The site considered here, on Xenopus thioredoxin, presents a mixed chemical problem. Strands bearing aromatic and aliphatic side chains lie beside a helical surface where hydrophobic and charged residues intermingle. A nanobody must cover the nonpolar parts while accommodating the charges and the exposed backbone.

Target sequence: MNQVNDCDELDCVLKKSGRKLVVVALSSKRCGYCKLTTPYLESLIQHMPDVVFIKADVSESQELLEKFKCTGLPAFHFFHNNNRVYFFQGANTEFLGKKIQELRRLCN

Starting nanobody: QVQLQESGGGLVQPGGSLRLSCAASGSTGSLDRMGWYRQDPGKGRELVALITRNGITMYAGSVKGRFTISRDNAKNTVYLEMSSLKPEDTAVYYCNAEDWSPTRMPKEFWGQGTQVTVSS

A model of the two together, with the target as the first chain:
């Protein structure tokens, strides 16, 4: 899974993603629930070439924390054509998988 | 608690138009994403269109160019304007809304559904 460390790297990935759904997973090394959600997303990558998955570690970037107005982890932000189209906070892989499937179909 | 009320469904000929409405009432201040799903009997619900609080829209490929989603945040109402309707658009259409919370998973709210039938 691609990792971004600041807003410039994030913007670069978003611009390169075309019409694909982009899933930005906010995490940190101290995030216990990220131990469930990060491996889940990594398991999807080979099966979803039409989705761009990005990991953003917010423990090392105040800039990313402020950009996403992050108040807790894990958090997931969904982009299409440089617009955020959905976001949520919480560690539920079933809900996460459902939202990825629903939204990727709309990026078609 | 949020309640969603759909209206505007009905029978229409191919090529025709309908406008669906969904009014949200109750504790609506935290609602963010709203959308329309549709469902054939015996199948799962398919997301057809969504709209964010700030007006960003997305559409399923099968309806893109024919359907338009819009919302009136002052009235807490979402609309689906459907044109160039085809028999394959026949379904029960459900309004969906999600609240946003900084500390918990979003809650999903659903309407009761409104039937759209496209038939000659």
């Amino acid at each position: 899974m691609n990792q971004v460390n600041d807003c410039d790297e994030l913007d670069c990935v978003l611009k390169k993603s075309g019409r694909k759904l982009v899933v930005v997973a906010l995490s940190s090394k101290r995030c216990g629930y990220c131990k469930l959600t990060t491996p889940y997303l990594e398991s999807l990558i080979q099966h979803m070439p039409d989705v761009v998955f990005i990991k953003a570690d917010v423990s090392e970037s105040q800039e990313l924390l402020e950009k996403f107005k992050c108040t807790g982890l894990p958090a997931f932000h969904f982009f299409h054509n440089n617009n955020r189209v959905y976001f949520f906070q919480g560690a539920n892989t079933e809900f996460l998988g459902k939202k990825i499937q629903e939204l990727r179909r709309l990026c078609n | 608690q949020v309640q969603l009320q759909e209206s505007g469904g009905g029978l229409v000929q191919p090529g025709g138009s309908l406008r669906l409405s969904c009014a949200a009432s109750g504790s609506t201040g935290s609602l963010d994403r709203m959308g329309w799903y549709r469902q054939d009997p015996g199948k799962g619900r398919e997301l057809v269109a969504l709209i964010t609080r700030n007006g960003i829209t997305m559409y399923a490929g099968s309806v893109k160019g024919r359907f338009t989603i819009s919302r009136d945040n002052a009235k807490n109402t979402v609309y689906l304007e459907m044109s160039s309707l085809k028999p394959e658009d026949t379904a029960v259409y459900y309004c969906n809304a999600e609240d946003w919370s900084p500390t918990r998973m979003p809650k999903e709210f659903w309407g009761q559904g409104t039937q759209v039938t496209v038939s000659s």

All structures and binding outcomes are computational estimates, and none has been measured. Numbering is sequential along each chain and follows no antibody scheme. Every change is in the binder, and each mutant is compared with the baseline, the best design up to that point.

Initially, the binder's CDR2 lies over target residues His80, Asn83, Val85 and Leu106, and its framework Tyr37 hydrogen-bonds to target Glu102. CDR3 runs along target Tyr86 to Gly90, reaching Phe95, Lys98 and Lys99.

## Mutant 1: L50D/P102E

L50D/P102E underperforms in silico by a wide margin. In CDR2, Leu50 rests against target Leu106, whereas Asp50 finds no stable partner. In CDR3, Pro102 makes backbone hydrogen bonds to target Thr71 and Gln89, but Glu102 only grazes target Phe87. The pose shifts, and binder Tyr37 loses its packing against the target's Glu102. A carboxylate probably suits the leucine patch poorly, although either change could be responsible.

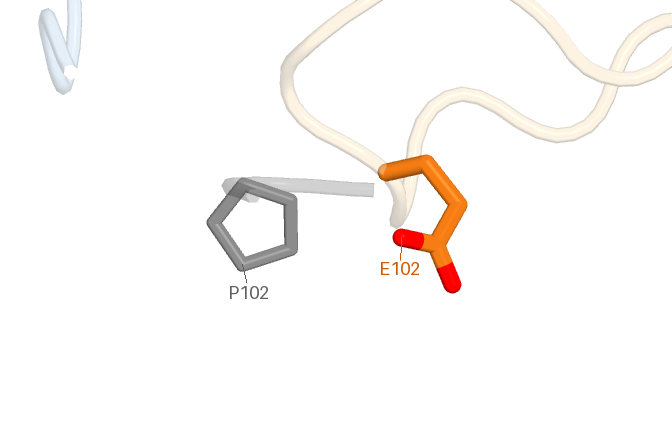
P102E with the old binder laid onto the new pose and no target residue near enough to draw; close-ups show old side chains in gray, new ones in orange and target residues in blue. Dashes in these pictures mark polar contacts in a single prediction; only those that persist from model to model count as bonds in the text.

## Mutant 2: T103G/M105I

With T103G/M105I, predicted binding is essentially unchanged, and the baseline stays. Gly103, like the threonine, only brushes target Gln89. Ile105 keeps the methionine's contacts with target Phe88, Asn92 and Phe95, gives up Gly90 and forms a backbone-to-backbone hydrogen bond with Gln89. Binder Pro102 loses its hydrogen bonds, so gain and loss may cancel.

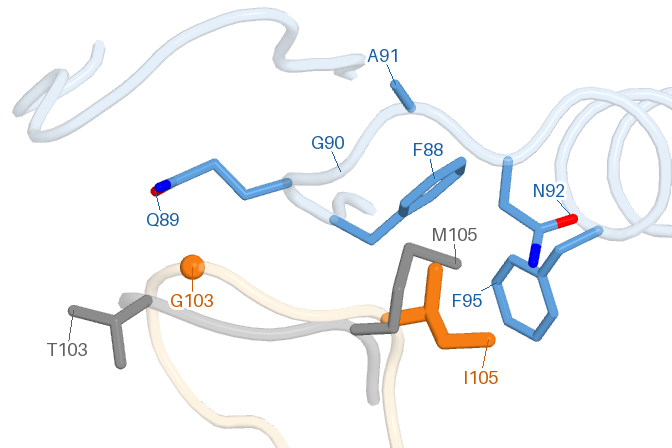
M105I and T103G beside target Phe88, Gln89, Asn92 and Phe95.

## Mutant 3: R33H/P106I

The calculation strongly disfavors R33H/P106I. In CDR1, Arg33 lies against target Tyr86, near the like charge of target Lys99; His33 keeps Tyr86, adds Phe87 and sheds that clash. Ile106 retains the proline's partners, target Phe88 and Phe95. However, binder Met105 loses target Phe88 and Gly90, and binder Pro102 its bond to target Thr71, suggesting that the proline ring may help shape CDR3.

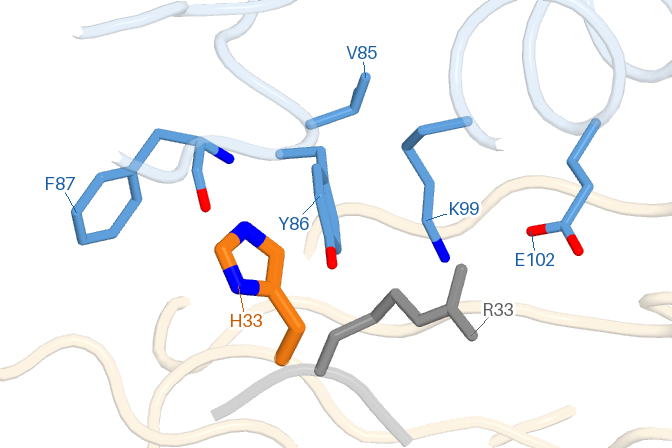
R33H among target Val85, Tyr86, Phe87, Lys99 and Glu102.

## Mutant 4: T103N

T103N comes out level in the prediction and is not retained. Threonine skims target Gln89, and asparagine skims both Gln89 and Thr71, while binder Met58 picks up target Cys107. Exchanging small polar side chains at this marginal position appears to matter little.

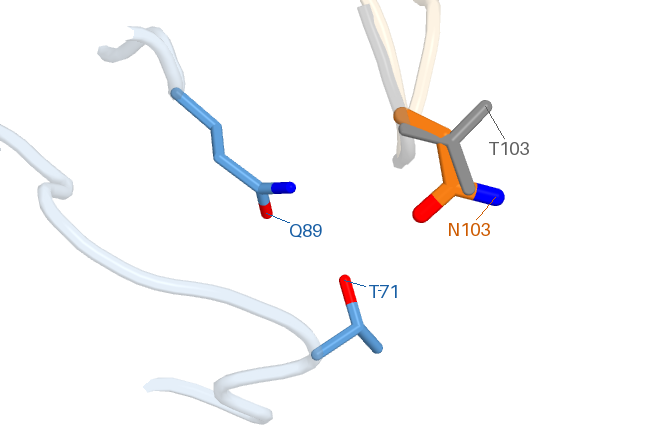
T103N near target Thr71 and Gln89.

## Mutant 5: I56V/Y59P

For I56V/Y59P, the modelled interaction gets much weaker. Both CDR2 positions keep their partners: Val56 meets target Asn83 as the isoleucine does, and Pro59, like the tyrosine, scarcely reaches target Leu106. The contacts do not explain the loss, though proline could disturb the local backbone.

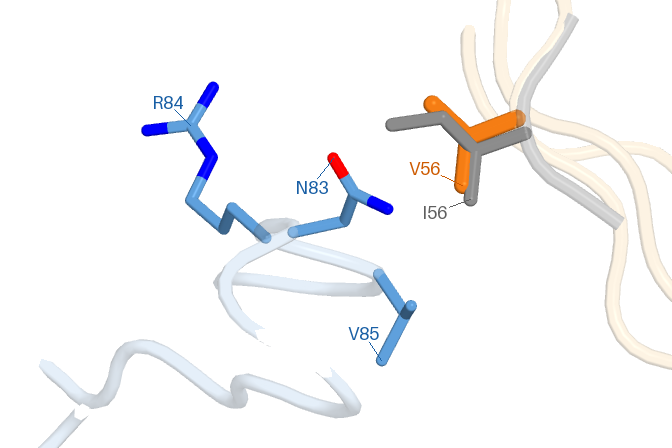
I56V beside target Asn83, Arg84 and Val85.

## Mutant 6: L50Y/I56F

L50Y/I56F comes out far behind in the prediction. Baseline Leu50 and Ile56 sit against target Leu106 and Asn83, respectively, but the mutant cannot be placed reliably. The aromatic rings may be too bulky for this face, and their separate effects are unknown.

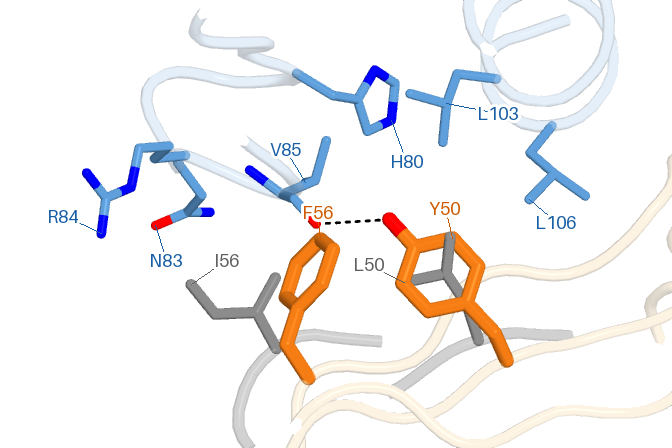
L50Y and I56F with target His80, Asn83, Val85, Leu103 and Leu106.

## Mutant 7: Y59R/E108D

Y59R/E108D is predicted to weaken binding greatly. Arg59 remains as marginal to target Leu106 as the tyrosine. In CDR3, Glu108 forms salt bridges with target Lys98 and Lys99, whereas Asp108 holds no lasting contact. Aspartate, a methylene shorter, plausibly falls short of the lysines, but the arginine may also contribute.

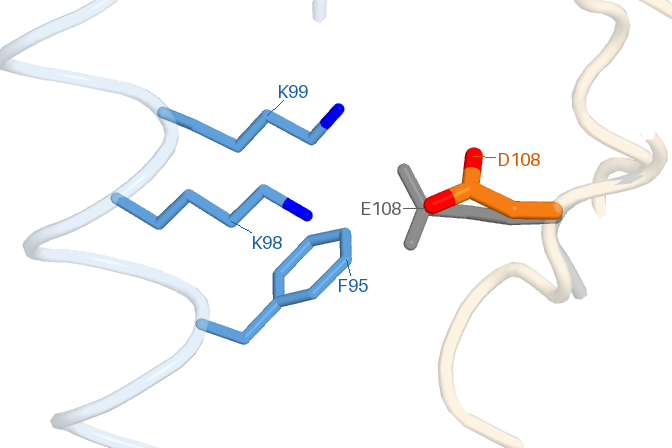
E108D near target Phe95, Lys98 and Lys99.

## Mutant 8: I56V/M105G

I56V/M105G underperforms in silico. Val56 preserves the contact with target Asn83. Met105 covers target Phe88, Gly90, Asn92 and Phe95, while Gly105 merely brushes Gln89. Binder Pro102 loses its hydrogen bonds, and binder Trp100 gains contact with target Phe88 and Gln89, bonding to the latter's backbone, which perhaps compensates in part.

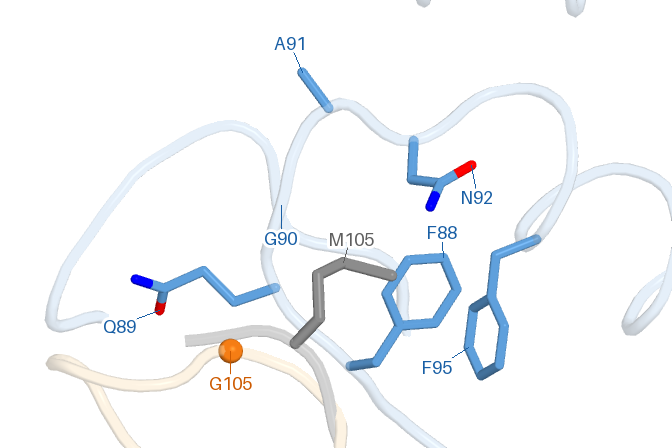
M105G with target Phe88, Gln89, Gly90, Asn92 and Phe95.

## Mutant 9: M58I/E108Q

M58I/E108Q is heavily disfavored by the calculation, and its placement is uncertain. In the baseline, Met58 spans target His80, Val85 and Leu106, and Glu108 pairs with target Lys98 and Lys99. Branched isoleucine may fit less well than flexible methionine, and neutral glutamine cannot form salt bridges; either could account for the result.

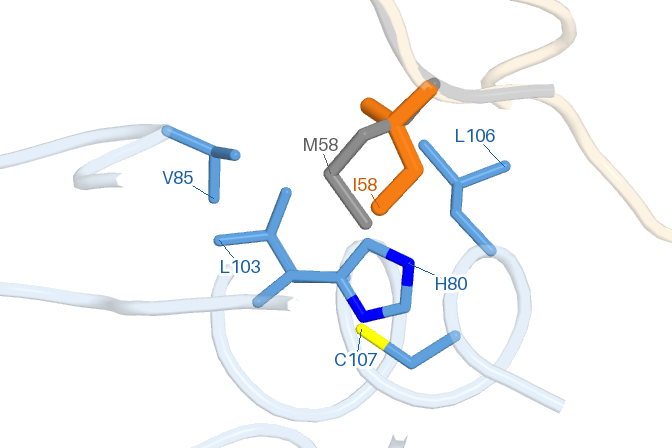
M58I among target His80, Val85, Leu103, Leu106 and Cys107.

## Mutant 10: E98M/E108D

The modelled interaction becomes far weaker with E98M/E108D, and no dependable complex emerges. Baseline Glu98, in CDR3, lies against target Tyr86, hydrogen-bonds to it and pairs with target Lys99. Methionine offers neither the carboxylate's hydrogen bonding nor its charge, while Asp108 shortens the other acid facing the lysines.

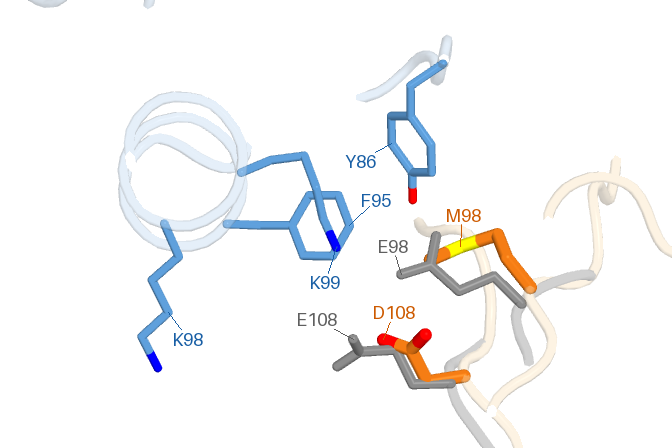
E98M and E108D with target Tyr86, Phe95, Lys98 and Lys99.

## Mutant 11: M105G

M105G alone falls far behind in the prediction. The methionine's contacts with target Phe88, Gly90, Asn92 and Phe95 give way to a glancing approach to Gln89, although binder Tyr37 gains a hydrogen bond to target Lys99. In this loop, the side chain appears to supply an anchor that glycine does not replace.

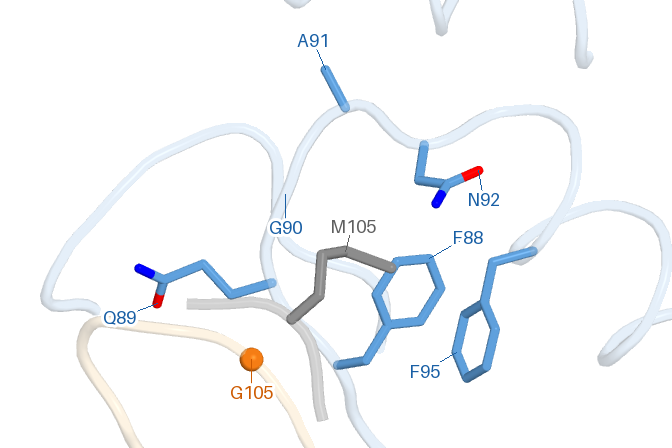
M105G beside target Phe88, Gly90, Asn92 and Phe95.

## Mutant 12: E98L

E98L is predicted to weaken binding sharply, leaving no trustworthy pose. Leucine can neither hydrogen-bond to target Tyr86 nor pair with target Lys99 as the glutamate does. This single change suggests that nonpolar bulk is no substitute for the carboxylate here.

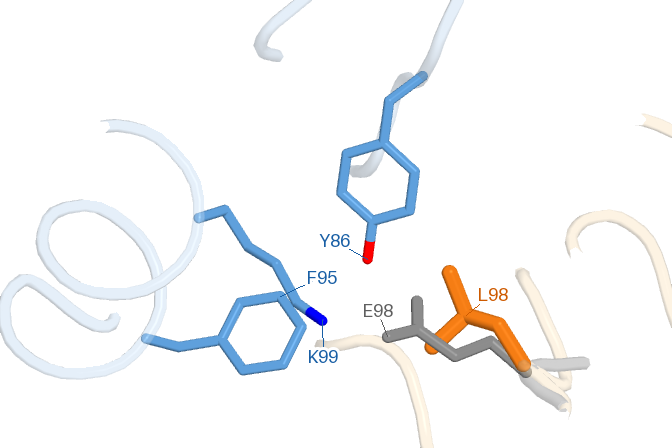
E98L laid onto the earlier design's pose, with target Tyr86, Phe95 and Lys99.

## Mutant 13: R33E/P102G

R33E/P102G outperforms the baseline in silico and replaces it. Glu33 only grazes target Val85 and Tyr86, but removes the arginine's positive charge from beside target Lys99. Gly102 gives up the proline's hydrogen bonds, lightly touching target Phe87 and Gln89. Binder Trp100 and Pro106 both gain target Tyr86, while binder Glu108 loses its bridge to Lys99. Relieved repulsion and a freer loop are both plausible causes.

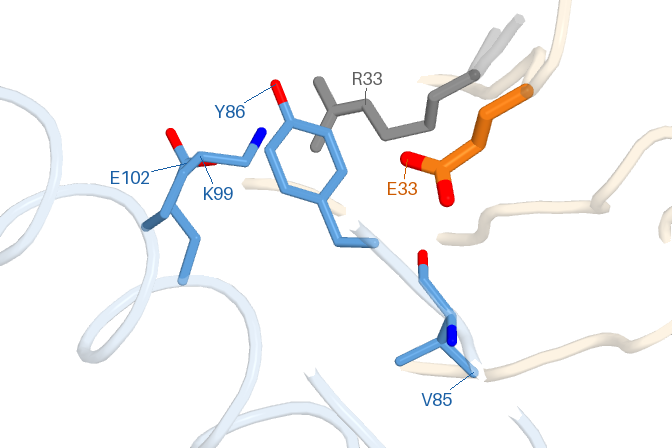
R33E with target Val85, Tyr86, Lys99 and Glu102.

## Mutant 14: R104F/P106M

R104F/P106M underperforms severely in silico and gives no reliable arrangement. Baseline Arg104 hardly meets target Gln89, whereas Pro106 nestles against target Tyr86, Phe88 and Phe95. As in mutant 3, losing the proline may cost CDR3 its shape, although neither mutant isolates that change.

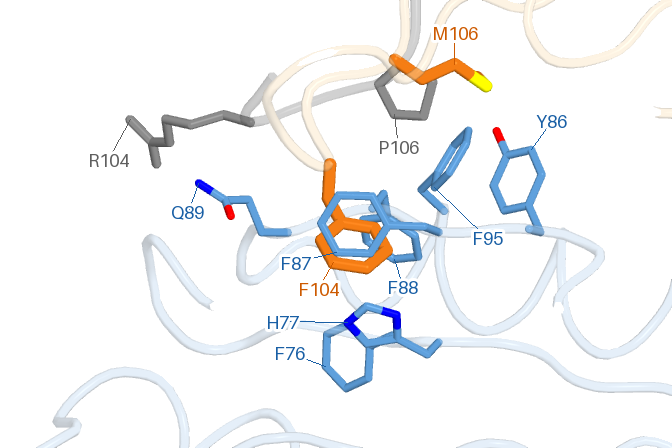
R104F and P106M laid onto the earlier design's pose, with target Tyr86, Phe88, Gln89 and Phe95.

## Mutant 15: L31I/T103P

The calculation favors L31I/T103P, which becomes the baseline. Neither leucine nor isoleucine at CDR1 position 31 holds a persistent target contact. Pro103 turns the threonine's slight touch on target Gln89 into a backbone hydrogen bond, while binder Glu98 loses its salt bridge with target Lys99. Proline may steady the loop against the strand, though an indirect effect of Ile31 is possible.

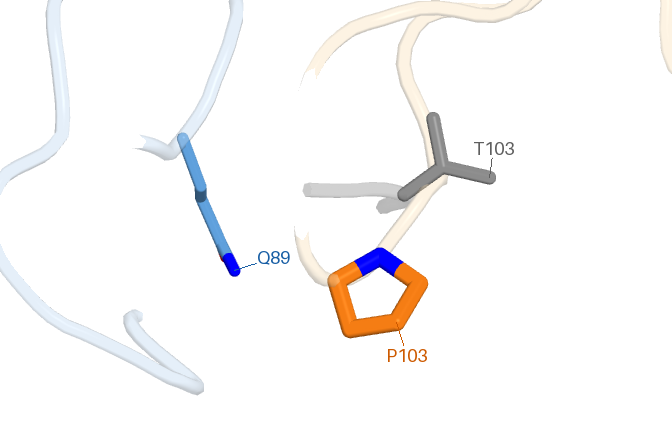
T103P beside target Gln89.

## Mutant 16: T52N

T52N is predicted to make binding much weaker, and the complex cannot be modelled with confidence. In CDR2, Thr52 sits against target Val85. Asparagine trades threonine's methyl and hydroxyl groups for a longer, polar amide, probably a poor match for valine.

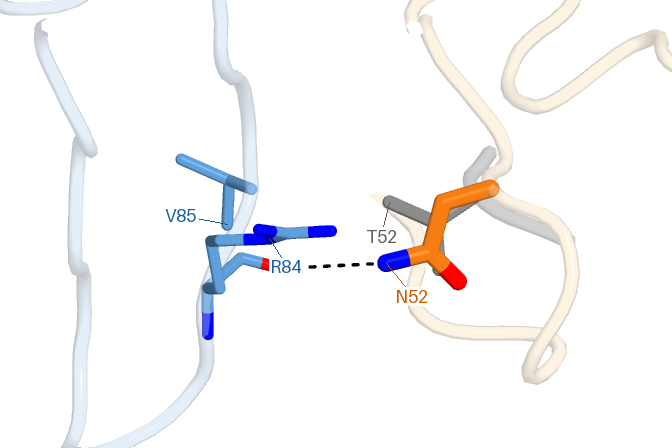
T52N near target Arg84 and Val85.

## Mutant 17: M105G

M105G now comes out ahead in the prediction and is carried forward. In this baseline, Met105 contacts target Phe88, Asn92 and Phe95 and also shares a backbone-to-backbone hydrogen bond with Gln89. Gly105 keeps only that bond, and binder Pro103 loses its own bond to Gln89. The contrast with mutants 8 and 11 suggests that the loop containing Gly102 and Pro103 can hold position 105 by its backbone, making the side chain dispensable. The contacts do not show why removing it helps.

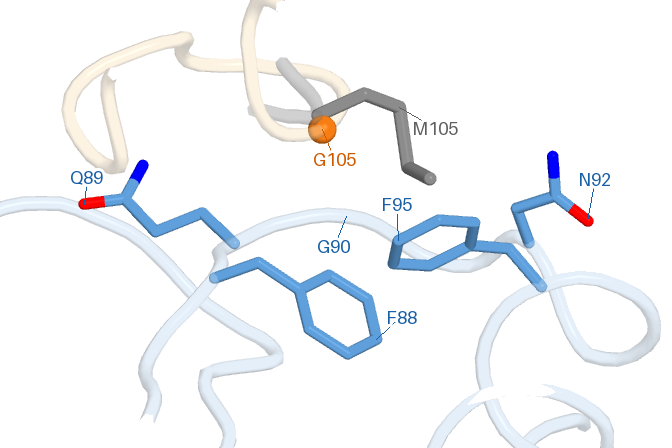
M105G with target Phe88, Gln89, Gly90, Asn92 and Phe95.

## Mutant 18: E33Q/R104S

E33Q/R104S leaves the modelled interaction about the same, and the baseline stands. Gln33 lies against target Tyr86, as Glu33 now does. Ser104 skims target Gln89 but loses the arginine's slight touch on Gly90, and binder Glu98 regains its salt bridge to target Lys99. Position 33 therefore seems not to require a negative charge.

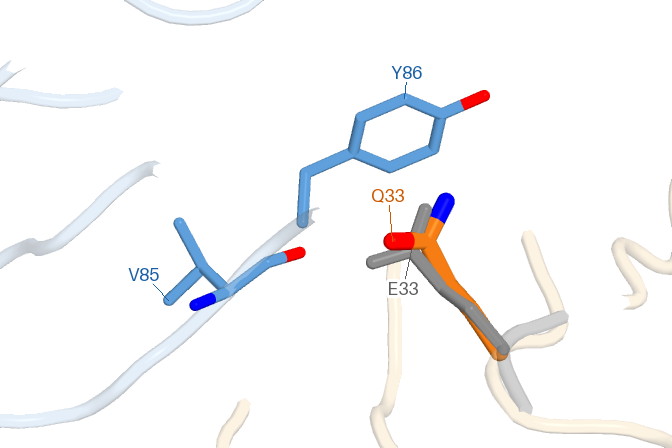
E33Q beside target Val85 and Tyr86.

## The resulting interface

The best design is mutant 17, carrying L31I/R33E/P102G/T103P/M105G. It far outperforms the starting nanobody in silico, and its interface is predicted with confidence.

Final sequence: QVQLQESGGGLVQPGGSLRLSCAASGSTGSIDEMGWYRQDPGKGRELVALITRNGITMYAGSVKGRFTISRDNAKNTVYLEMSSLKPEDTAVYYCNAEDWSGPRGPKEFWGQGTQVTVSS

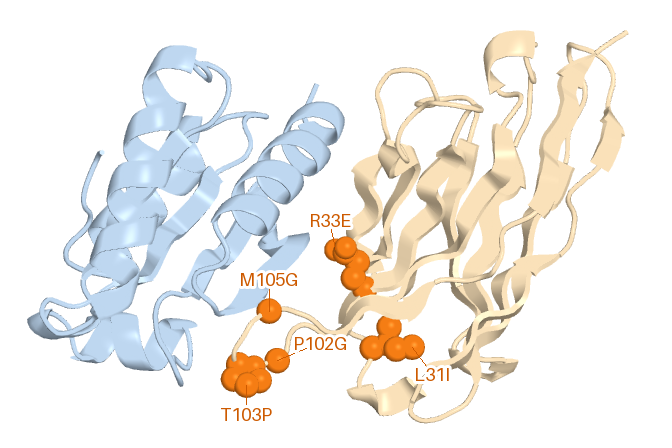
The final complex, with the target in pale blue, the binder in pale orange and side chains that differ from the start as orange spheres.

Around target Val85 and Leu106, the predictions favor moderately sized, largely nonpolar binder side chains: Leu47, Leu50, Thr52 and Met58, with Ile56 at target Asn83. Binder Tyr37 supplies a hydrogen bond to target Glu102. Target Tyr86 is best served by the carboxylate of binder Glu98, beside an acidic or neutral amide side chain at position 33. Binder Trp100 covers target Arg84 to Phe87, Pro106 meets target Phe88 and Phe95, and Gly105 bonds to the backbone of target Gln89.

The calculations disfavor leucine at binder position 98, asparagine at 52, and glycine at 105 in the original loop. Evidence from paired changes also argues against charge or aromatic bulk at 50, a positive residue at 33, and replacing Pro106 or Glu108, although the last makes no steady contact in the final model. Overall, the predictions favor a snug CDR2 surface and a CDR3 whose backbone follows the target's strand.